Reading a nanobody interface on an ArsR family regulator

The surface this nanobody covers is a mostly hydrophobic stretch of helix and the loop leading into it, with nonpolar side chains from a second helical region alongside and charged residues at the rim. It belongs to our target, an ArsR family transcriptional regulator from Candidatus Verstraetearchaeota. Every structure and binding outcome here is a computer prediction, and none has been measured.

The target: MDDKEFSNVAPLDLVILDLLRKKDGSLKDNELFEMLKTMIKDISYSKLNKALMKLELRGKINVSSLKKERLITLKSKEA

The starting nanobody, numbered sequentially along its chain: EVQLVESGGGLVQAGGSLRLSCVASGITIEGLLMAWYRQPPGNERDWVATILGDLKLYADSVKGRFTVSRDNAKNTLYLQMNSLEPEDTATYYCWDDNTEIWGQGTLVTVSS

Co-folded model of the target and the binder:
Amino acid sequence: MDDKEFSNVAPLDLVILDLLRKKDGSLKDNELFEMLKTMIKDISYSKLNKALMKLELRGKINVSSLKKERLITLKSKEA
Amino acid sequence: EVQLVESGGGLVQAGGSLRLSCVASGITIEGLLMAWYRQPPGNERDWVATILGDLKLYADSVKGRFTVSRDNAKNTLYLQMNSLEPEDTATYYCWDDNTEIWGQGTLVTVSS
């Protein structure tokens, strides 16, 4: 990962990106949340939503509607 | 109260090694998302490494040289730093996602 992109990034954001990469670039939000719950004691949906909003604003992911769920997709980063 | 106390810093020659420790009290670190950051003199704080269970992530600048680990029985987070370079000179801080408490840090100085 690029060091200067991470100077102000929370560790949760980095974990989410790693999980997306391991799952071929996409996860439903409920799947991501359940994975995080098995890994982190005190994860909340509010904390997940904040991280997703930050990652989307930085152009790292796309969040789209999929029926009653959201699909979180890793974006290709261009220089 | 929750405290994270870093130690193990010092002066070391380039190519040398140091092991930093972060002892936690008031909180059990097992299952927590934790990280090491460093702040070079006169610069902003940079992320170094993250640990969550068996998941370990590293900044590109330290990958292959640094290893993060924890000992749950001792409630302690470690950073093993090998092949140190002058660019690694910084105050190193451990951090956990929930408390946002920073200790005083531990200074690492790498001389050429």
């Amino acid at each position: 990962m690029d060091d200067k992109e991470f100077s102000n990034v929370a560790p949760l954001d980095l974990v989410i990106l790693d999980l997306l990469r391991k799952k071929d670039g996409s996860l439903k939000d409920n799947e991501l949340f359940e994975m995080l719950k098995t890994m982190i004691k005190d994860i909340s949906y509010s904390k997940l939503n904040k991280a997703l909003m930050k990652l989307e604003l930085r152009g790292k992911i796309n969040v789209s509607s999929l029926k009653k769920e959201r699909l979180i997709t890793l974006k290709s980063k261009e220089a | 109260e929750v405290q994270l106390v870093e130690s193990g810093g010092g002066l070391v020659q380039a190519g040398g090694s140091l092991r930093l420790s972060c002892v936690a009290s008031g909180i059990t670190i097992e299952g927590l998302l934790m990280a090491w950051y460093r702040q070079p003199p006169g610069n902003e704080r940079d992320w170094v490494a993250t640990i969550l269970g068996d998941l370990k992530l590293y900044a590109d600048s330290v990958k292959g040289r640094f290893t993060v680990s924890r000992d749950n029985a001792k409630n302690t987070l470690y950073l093993q730093m090998n092949s140190l370079e002058p660019e690694d000179t910084a105050t190193y801080y451990c951090w956990d996602d929930n408390t946002e408490i920073w200790g005083q840090g531990t200074l690492v100085t790498v001389s050429s």

Mutations are always in the binder, and each round is compared with the parent, the best design so far.

1. Take L to W at position 52 in CDR2, with W to Y at position 95 in CDR3. L52 rests against the target's M39 and I40, and W95 against its P11. Can you tell me whether the pair improves affinity? No, predicted affinity drops sharply, and we keep the starting design. The variant cannot be placed on the target with confidence. Tryptophan may be too bulky at 52, but this round cannot separate the two mutations.

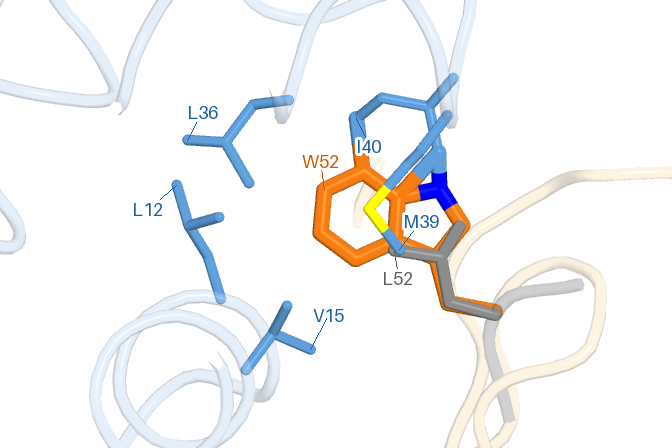
L to W at position 52 near the target's V15, M39 and I40, with the old side chain in gray, the new one in orange and target residues in blue. In every panel, a dashed line is a polar contact in that particular model; the text goes by what most predictions agree on, which may be fewer bonds.

2. Next come T to V at position 50 in CDR2 and N to D at position 98 in CDR3. T50 lies against the target's P11, while N98 only grazes its D42. If we make both, do we lose affinity? No, we are predicted to gain it, and both pass into the new parent. V50 still meets P11, and D98 has no lasting contact. Trading a hydroxyl for a methyl plausibly suits the nonpolar proline ring, though either mutation could be responsible.

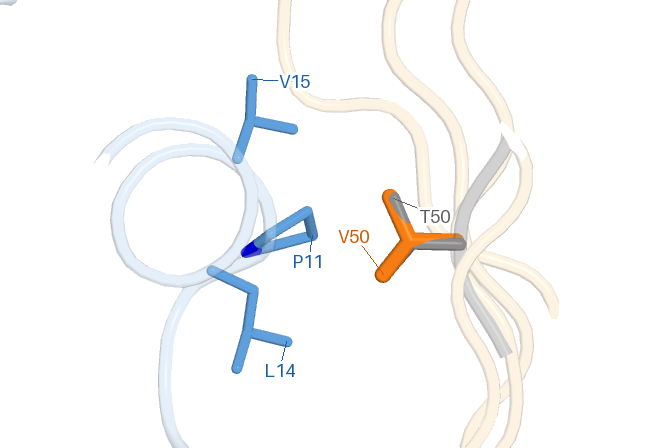
T to V at position 50, with the target's P11, L14 and V15.

3. In CDR1, L33 nestles against the target's P11, L12 and V15. Does L to S at position 33 enhance binding? No, it greatly reduces predicted binding, so the parent stays. No reliable complex emerges, probably because a small polar serine cannot cover the hydrophobic patch that leucine does.

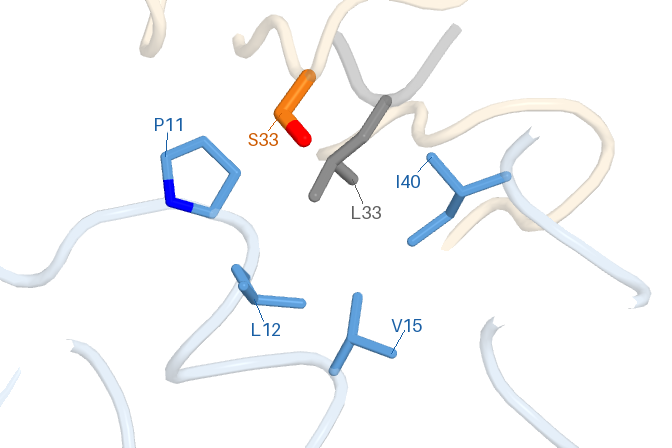
L to S at position 33, with the target's P11, L12, V15 and I40.

4. L57 in CDR2 lies along the target's L14, V15 and D18. Assume L to I at position 57 were introduced. Is binding predicted to drop? No, it is predicted to stay about level, and we retain leucine. Isoleucine reaches the same residues, which suggests that this spot accepts either branching pattern in an aliphatic side chain of this size.

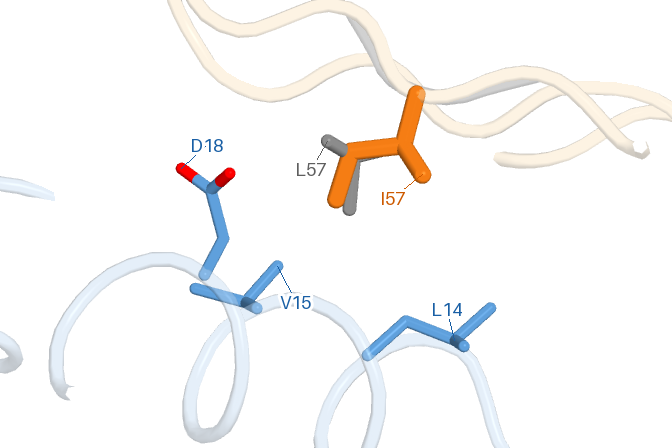
L to I at position 57, with the target's L14, V15 and D18.

5. Now combine L to Y at position 33 with D to E at position 97 in CDR3. L33 covers the target's P11, L12 and V15, and D97 holds its K47 through a salt bridge and a backbone hydrogen bond. What consequence does this have? Predicted binding becomes much weaker, and the parent stands. The binding mode is now uncertain. Tyrosine may crowd the patch, or the longer glutamate may misplace the charge, or both.

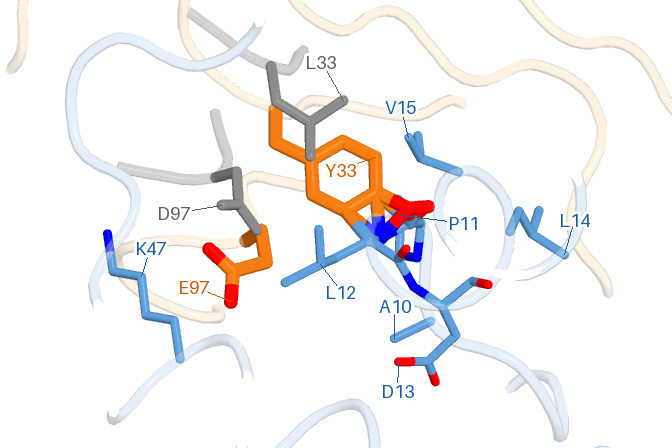
L to Y at position 33 and D to E at position 97, with target residues including P11, L12, V15 and K47.

6. Consider D to F at position 97, replacing the partner of the target's K47. Would you tell me whether this improves affinity? No, computed affinity drops, and aspartate stays. Phenylalanine settles against the target's L12, I40 and K47, but the salt bridge and hydrogen bond are gone. The added nonpolar contact apparently does not repay their loss.

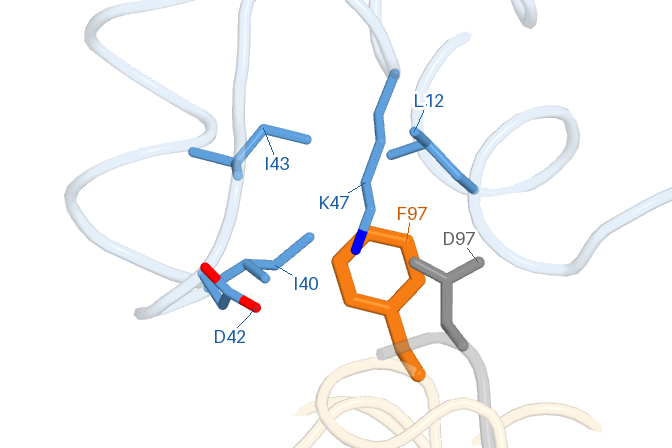
D to F at position 97, with the target's L12, I40 and K47.

7. E30 in CDR1 makes no persistent contact with the target. If we reverse its charge, with E to R at position 30, do we lose affinity? No, the prediction is a gain, and R30 joins the parent. Arginine finds no stable partner either, so the contacts do not explain the improvement.

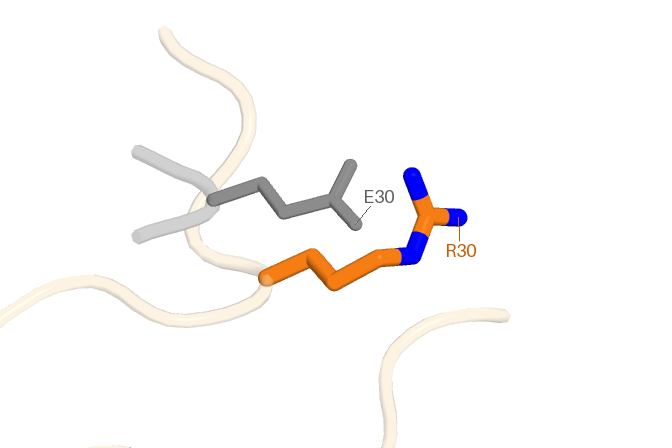
E to R at position 30, with no target residue near enough to draw.

8. Here L to W at position 52 comes with W to N at position 95. In this parent, L52 touches the target's V15, M39 and I40, and W95 touches its P11. Does this variant enhance binding? No, modelled binding is greatly reduced, and neither mutation is kept. There is no trustworthy placement on the target. Tryptophan at 52 is again a suspect, although asparagine also removes a ring from beside P11.

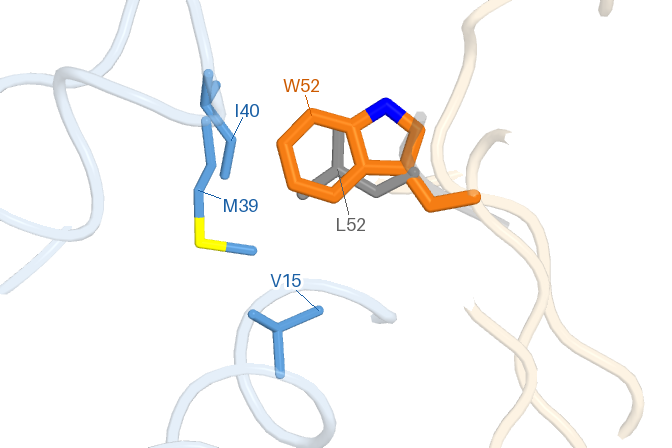
L to W at position 52, with the target's V15, M39 and I40.

9. Assume W to Y at position 95 were introduced alone, changing the ring that meets the target's P11. Is binding predicted to drop? No, it is predicted to rise substantially, and this becomes the parent. Y95 keeps the P11 contact, and the binder's L33 picks up contact with the target's V15. Aromatic rings pair well with proline, and the smaller one may let the surfaces sit closer. This points to W52 as the likely trouble in round 1, though the parent differed then.

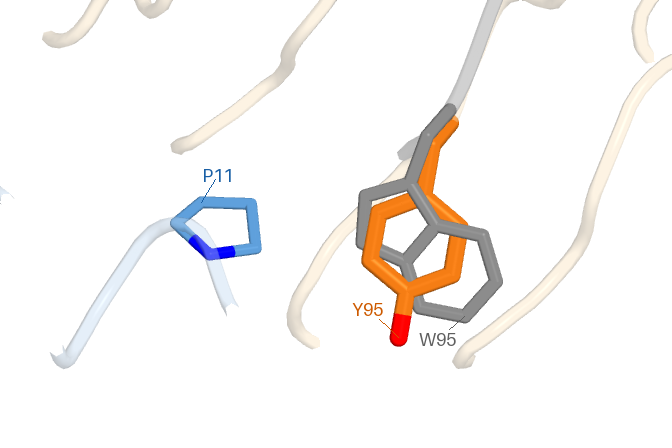
W to Y at position 95, with the target's P11.

10. V50 also sits against the target's P11. What consequence does V to Y at position 50 have? Binding is predicted to become far weaker, so valine remains. No dependable complex forms in the model. A site that accommodates threonine and valine probably lacks room for an aromatic ring.

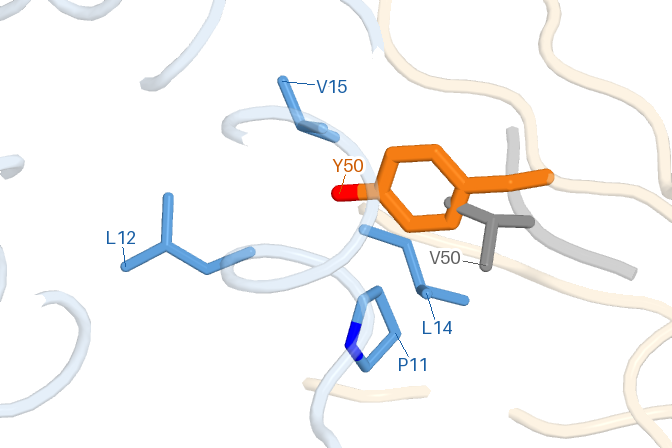
V to Y at position 50, with the target's P11, L12, L14 and V15.

11. Take L to V at position 33 with Y to L at position 95. L33 spans the target's P11, L12 and V15, and Y95 meets P11. Could you say whether affinity improves? No, predicted affinity falls steeply, and the parent is unchanged. Both new residues touch P11, but V33 exchanges L12 and V15 for I40. The binder's L57 also loses V15, while its D97 now touches L12 and hydrogen bonds to that residue's backbone. The smaller side chains seem to shift the fit along the helix, though we cannot apportion the loss.

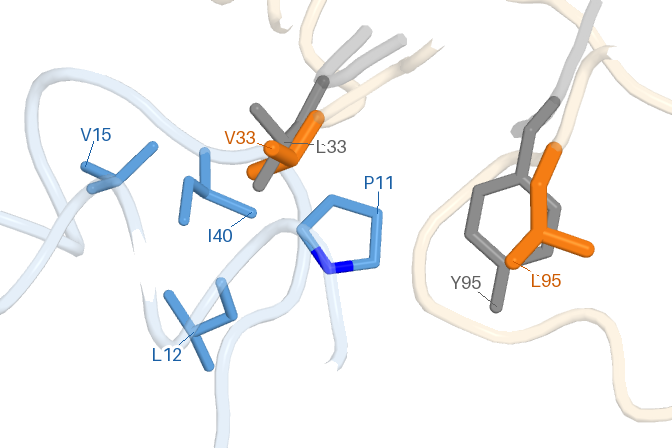
L to V at position 33 and Y to L at position 95, with the target's P11, L12, V15 and I40.

12. A35, at the end of CDR1, puts its methyl group against the target's P11. If we make A to Y at position 35, do we lose affinity? Yes, computed affinity falls a long way, and we keep alanine. The variant has no convincing docked position, likely because tyrosine fills space that the proline needs.

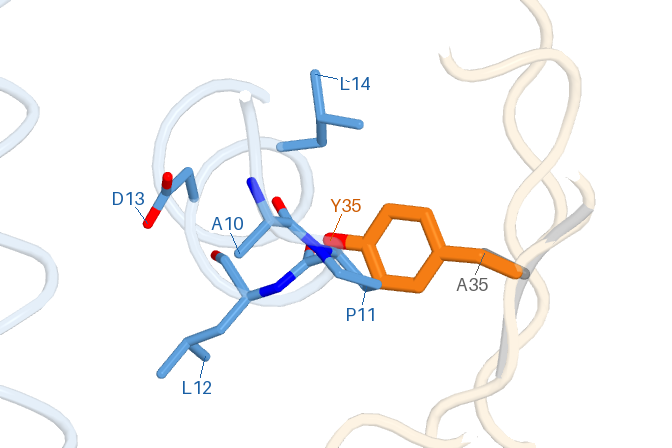
A to Y at position 35, laid onto the parent's pose, with the target's A10, P11, L12 and L14.

13. Now pair L to F at position 57 with D to L at position 97. L57 lines the target's L14, V15 and D18, while D97 touches P11 and forms the salt bridge to K47. Does this variant enhance binding? No, it reduces predicted binding severely and is set aside. Its placement is unresolved. Losing the charge probably contributes, as round 6 suggests, and the ring at 57 may add to the cost.

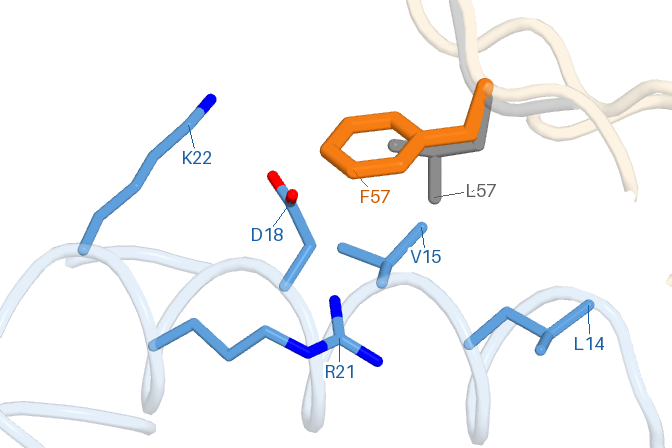
L to F at position 57, laid onto the parent's pose, with the target's L14, V15 and D18.

14. G31 in CDR1 just brushes the target's M39. Assume G to V at position 31 were introduced. Is binding predicted to drop? Yes, it is, and glycine stays. Valine brushes M39 just as lightly, so the contacts offer no explanation. Perhaps the loop relies on glycine's backbone freedom.

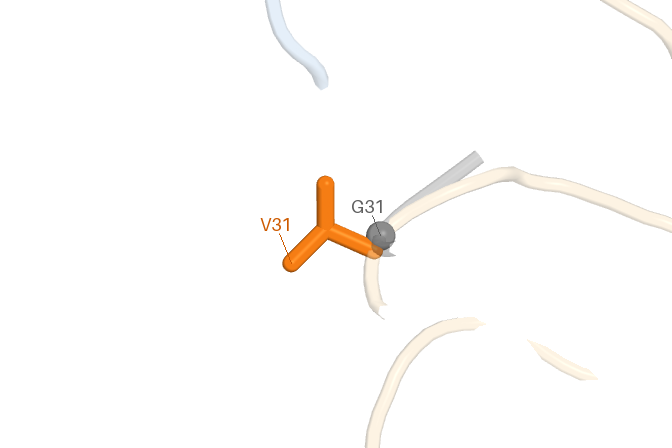
G to V at position 31, with no target residue near enough to draw.

15. Return to L33, over the target's P11, L12 and V15. What consequence does L to E at position 33 have? Modelled binding becomes much weaker, and leucine is retained. The complex cannot be predicted with confidence. Burying a carboxylate on this nonpolar patch is probably costly, in keeping with the result for serine.

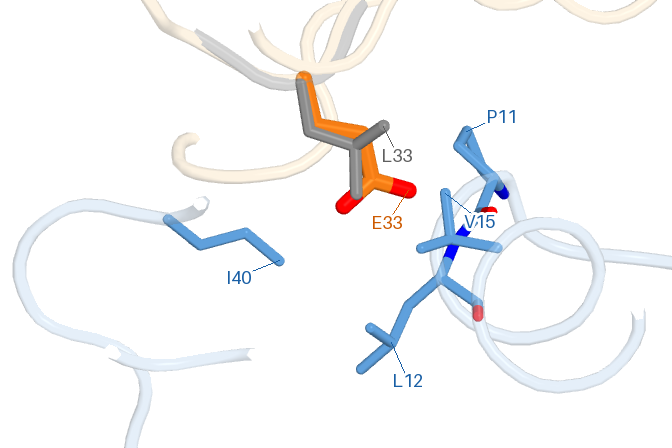
L to E at position 33, laid onto the parent's pose, with the target's P11, L12, V15 and I40.

16. Consider A to L at position 35, where alanine touches the target's P11. Can you tell me whether this improves affinity? No, predicted affinity plunges, and the parent holds. No credible arrangement with the target appears. Since leucine and tyrosine both fare so poorly, size is the likely limit here.

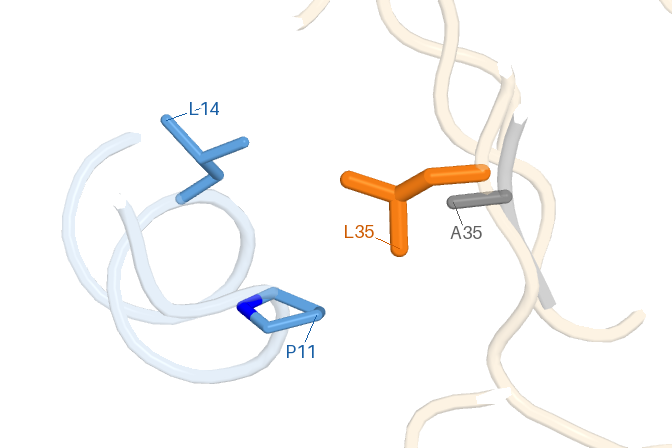
A to L at position 35, with the target's P11 and L14.

17. Take L to P at position 57 with Y to H at position 95. L57 contacts the target's L14, V15 and D18, and Y95 contacts P11. If we make both, do we lose affinity? Yes, affinity is predicted to fall, and neither is carried forward. P57 keeps only D18, H95 still meets P11, and the binder's L55 gains contact with the target's K22. Uncovering L14 and V15 may be the cost, but the more polar histidine could share the blame.

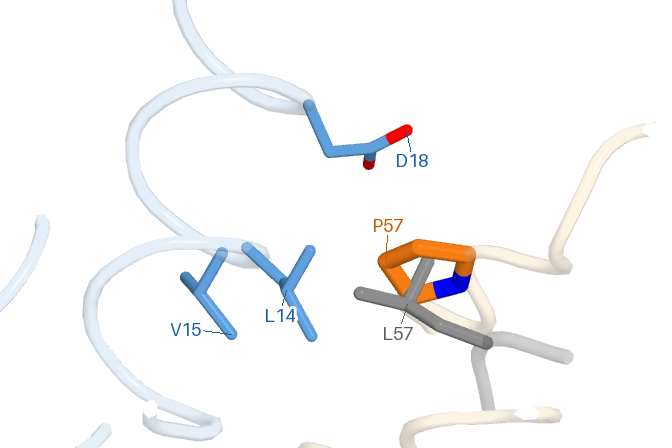
L to P at position 57, with the target's L14, V15 and D18.

The best design is the one from round 9, carrying E to R at position 30, T to V at 50, W to Y at 95 and N to D at 98. It is predicted to bind far better than the start, and its modelled interface is a confident one.

Its sequence: EVQLVESGGGLVQAGGSLRLSCVASGITIRGLLMAWYRQPPGNERDWVAVILGDLKLYADSVKGRFTVSRDNAKNTLYLQMNSLEPEDTATYYCYDDDTEIWGQGTLVTVSS

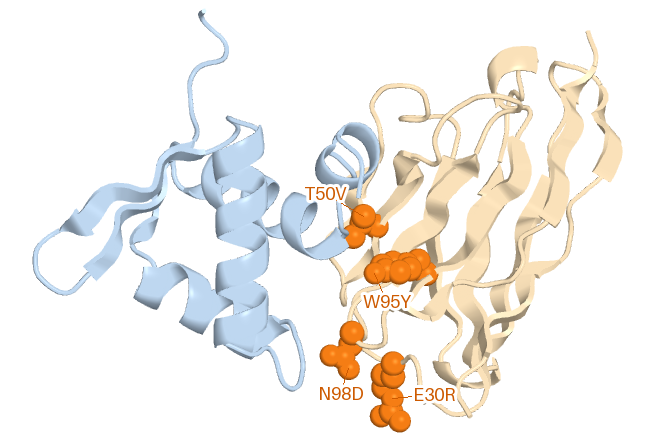
The whole final complex, with the target in pale blue, the binder in pale orange and the side chains that differ from the start as orange spheres.

So what does this target want from a binder? The predictions favor a snug, largely nonpolar cup around its P11, built from leucine at 33, tiny alanine at 35, compact valine at 50 and tyrosine at 95. Framework Y37 adds to the cup and hydrogen bonds to the backbone of the target's V9. Around it, the binder's W47, L52, L55 and L57 cover the target's L14, V15, M39 and I40, with isoleucine serving about equally at 57. At the rim, the predictions favor aspartate at 97 opposite the target's K47, along with arginine at 30 and glycine at 31 for reasons the contacts leave open. They argue against bulk at 35 and 50, small polar or charged residues at 33, giving up the charge at 97 and, less directly, tryptophan at 52.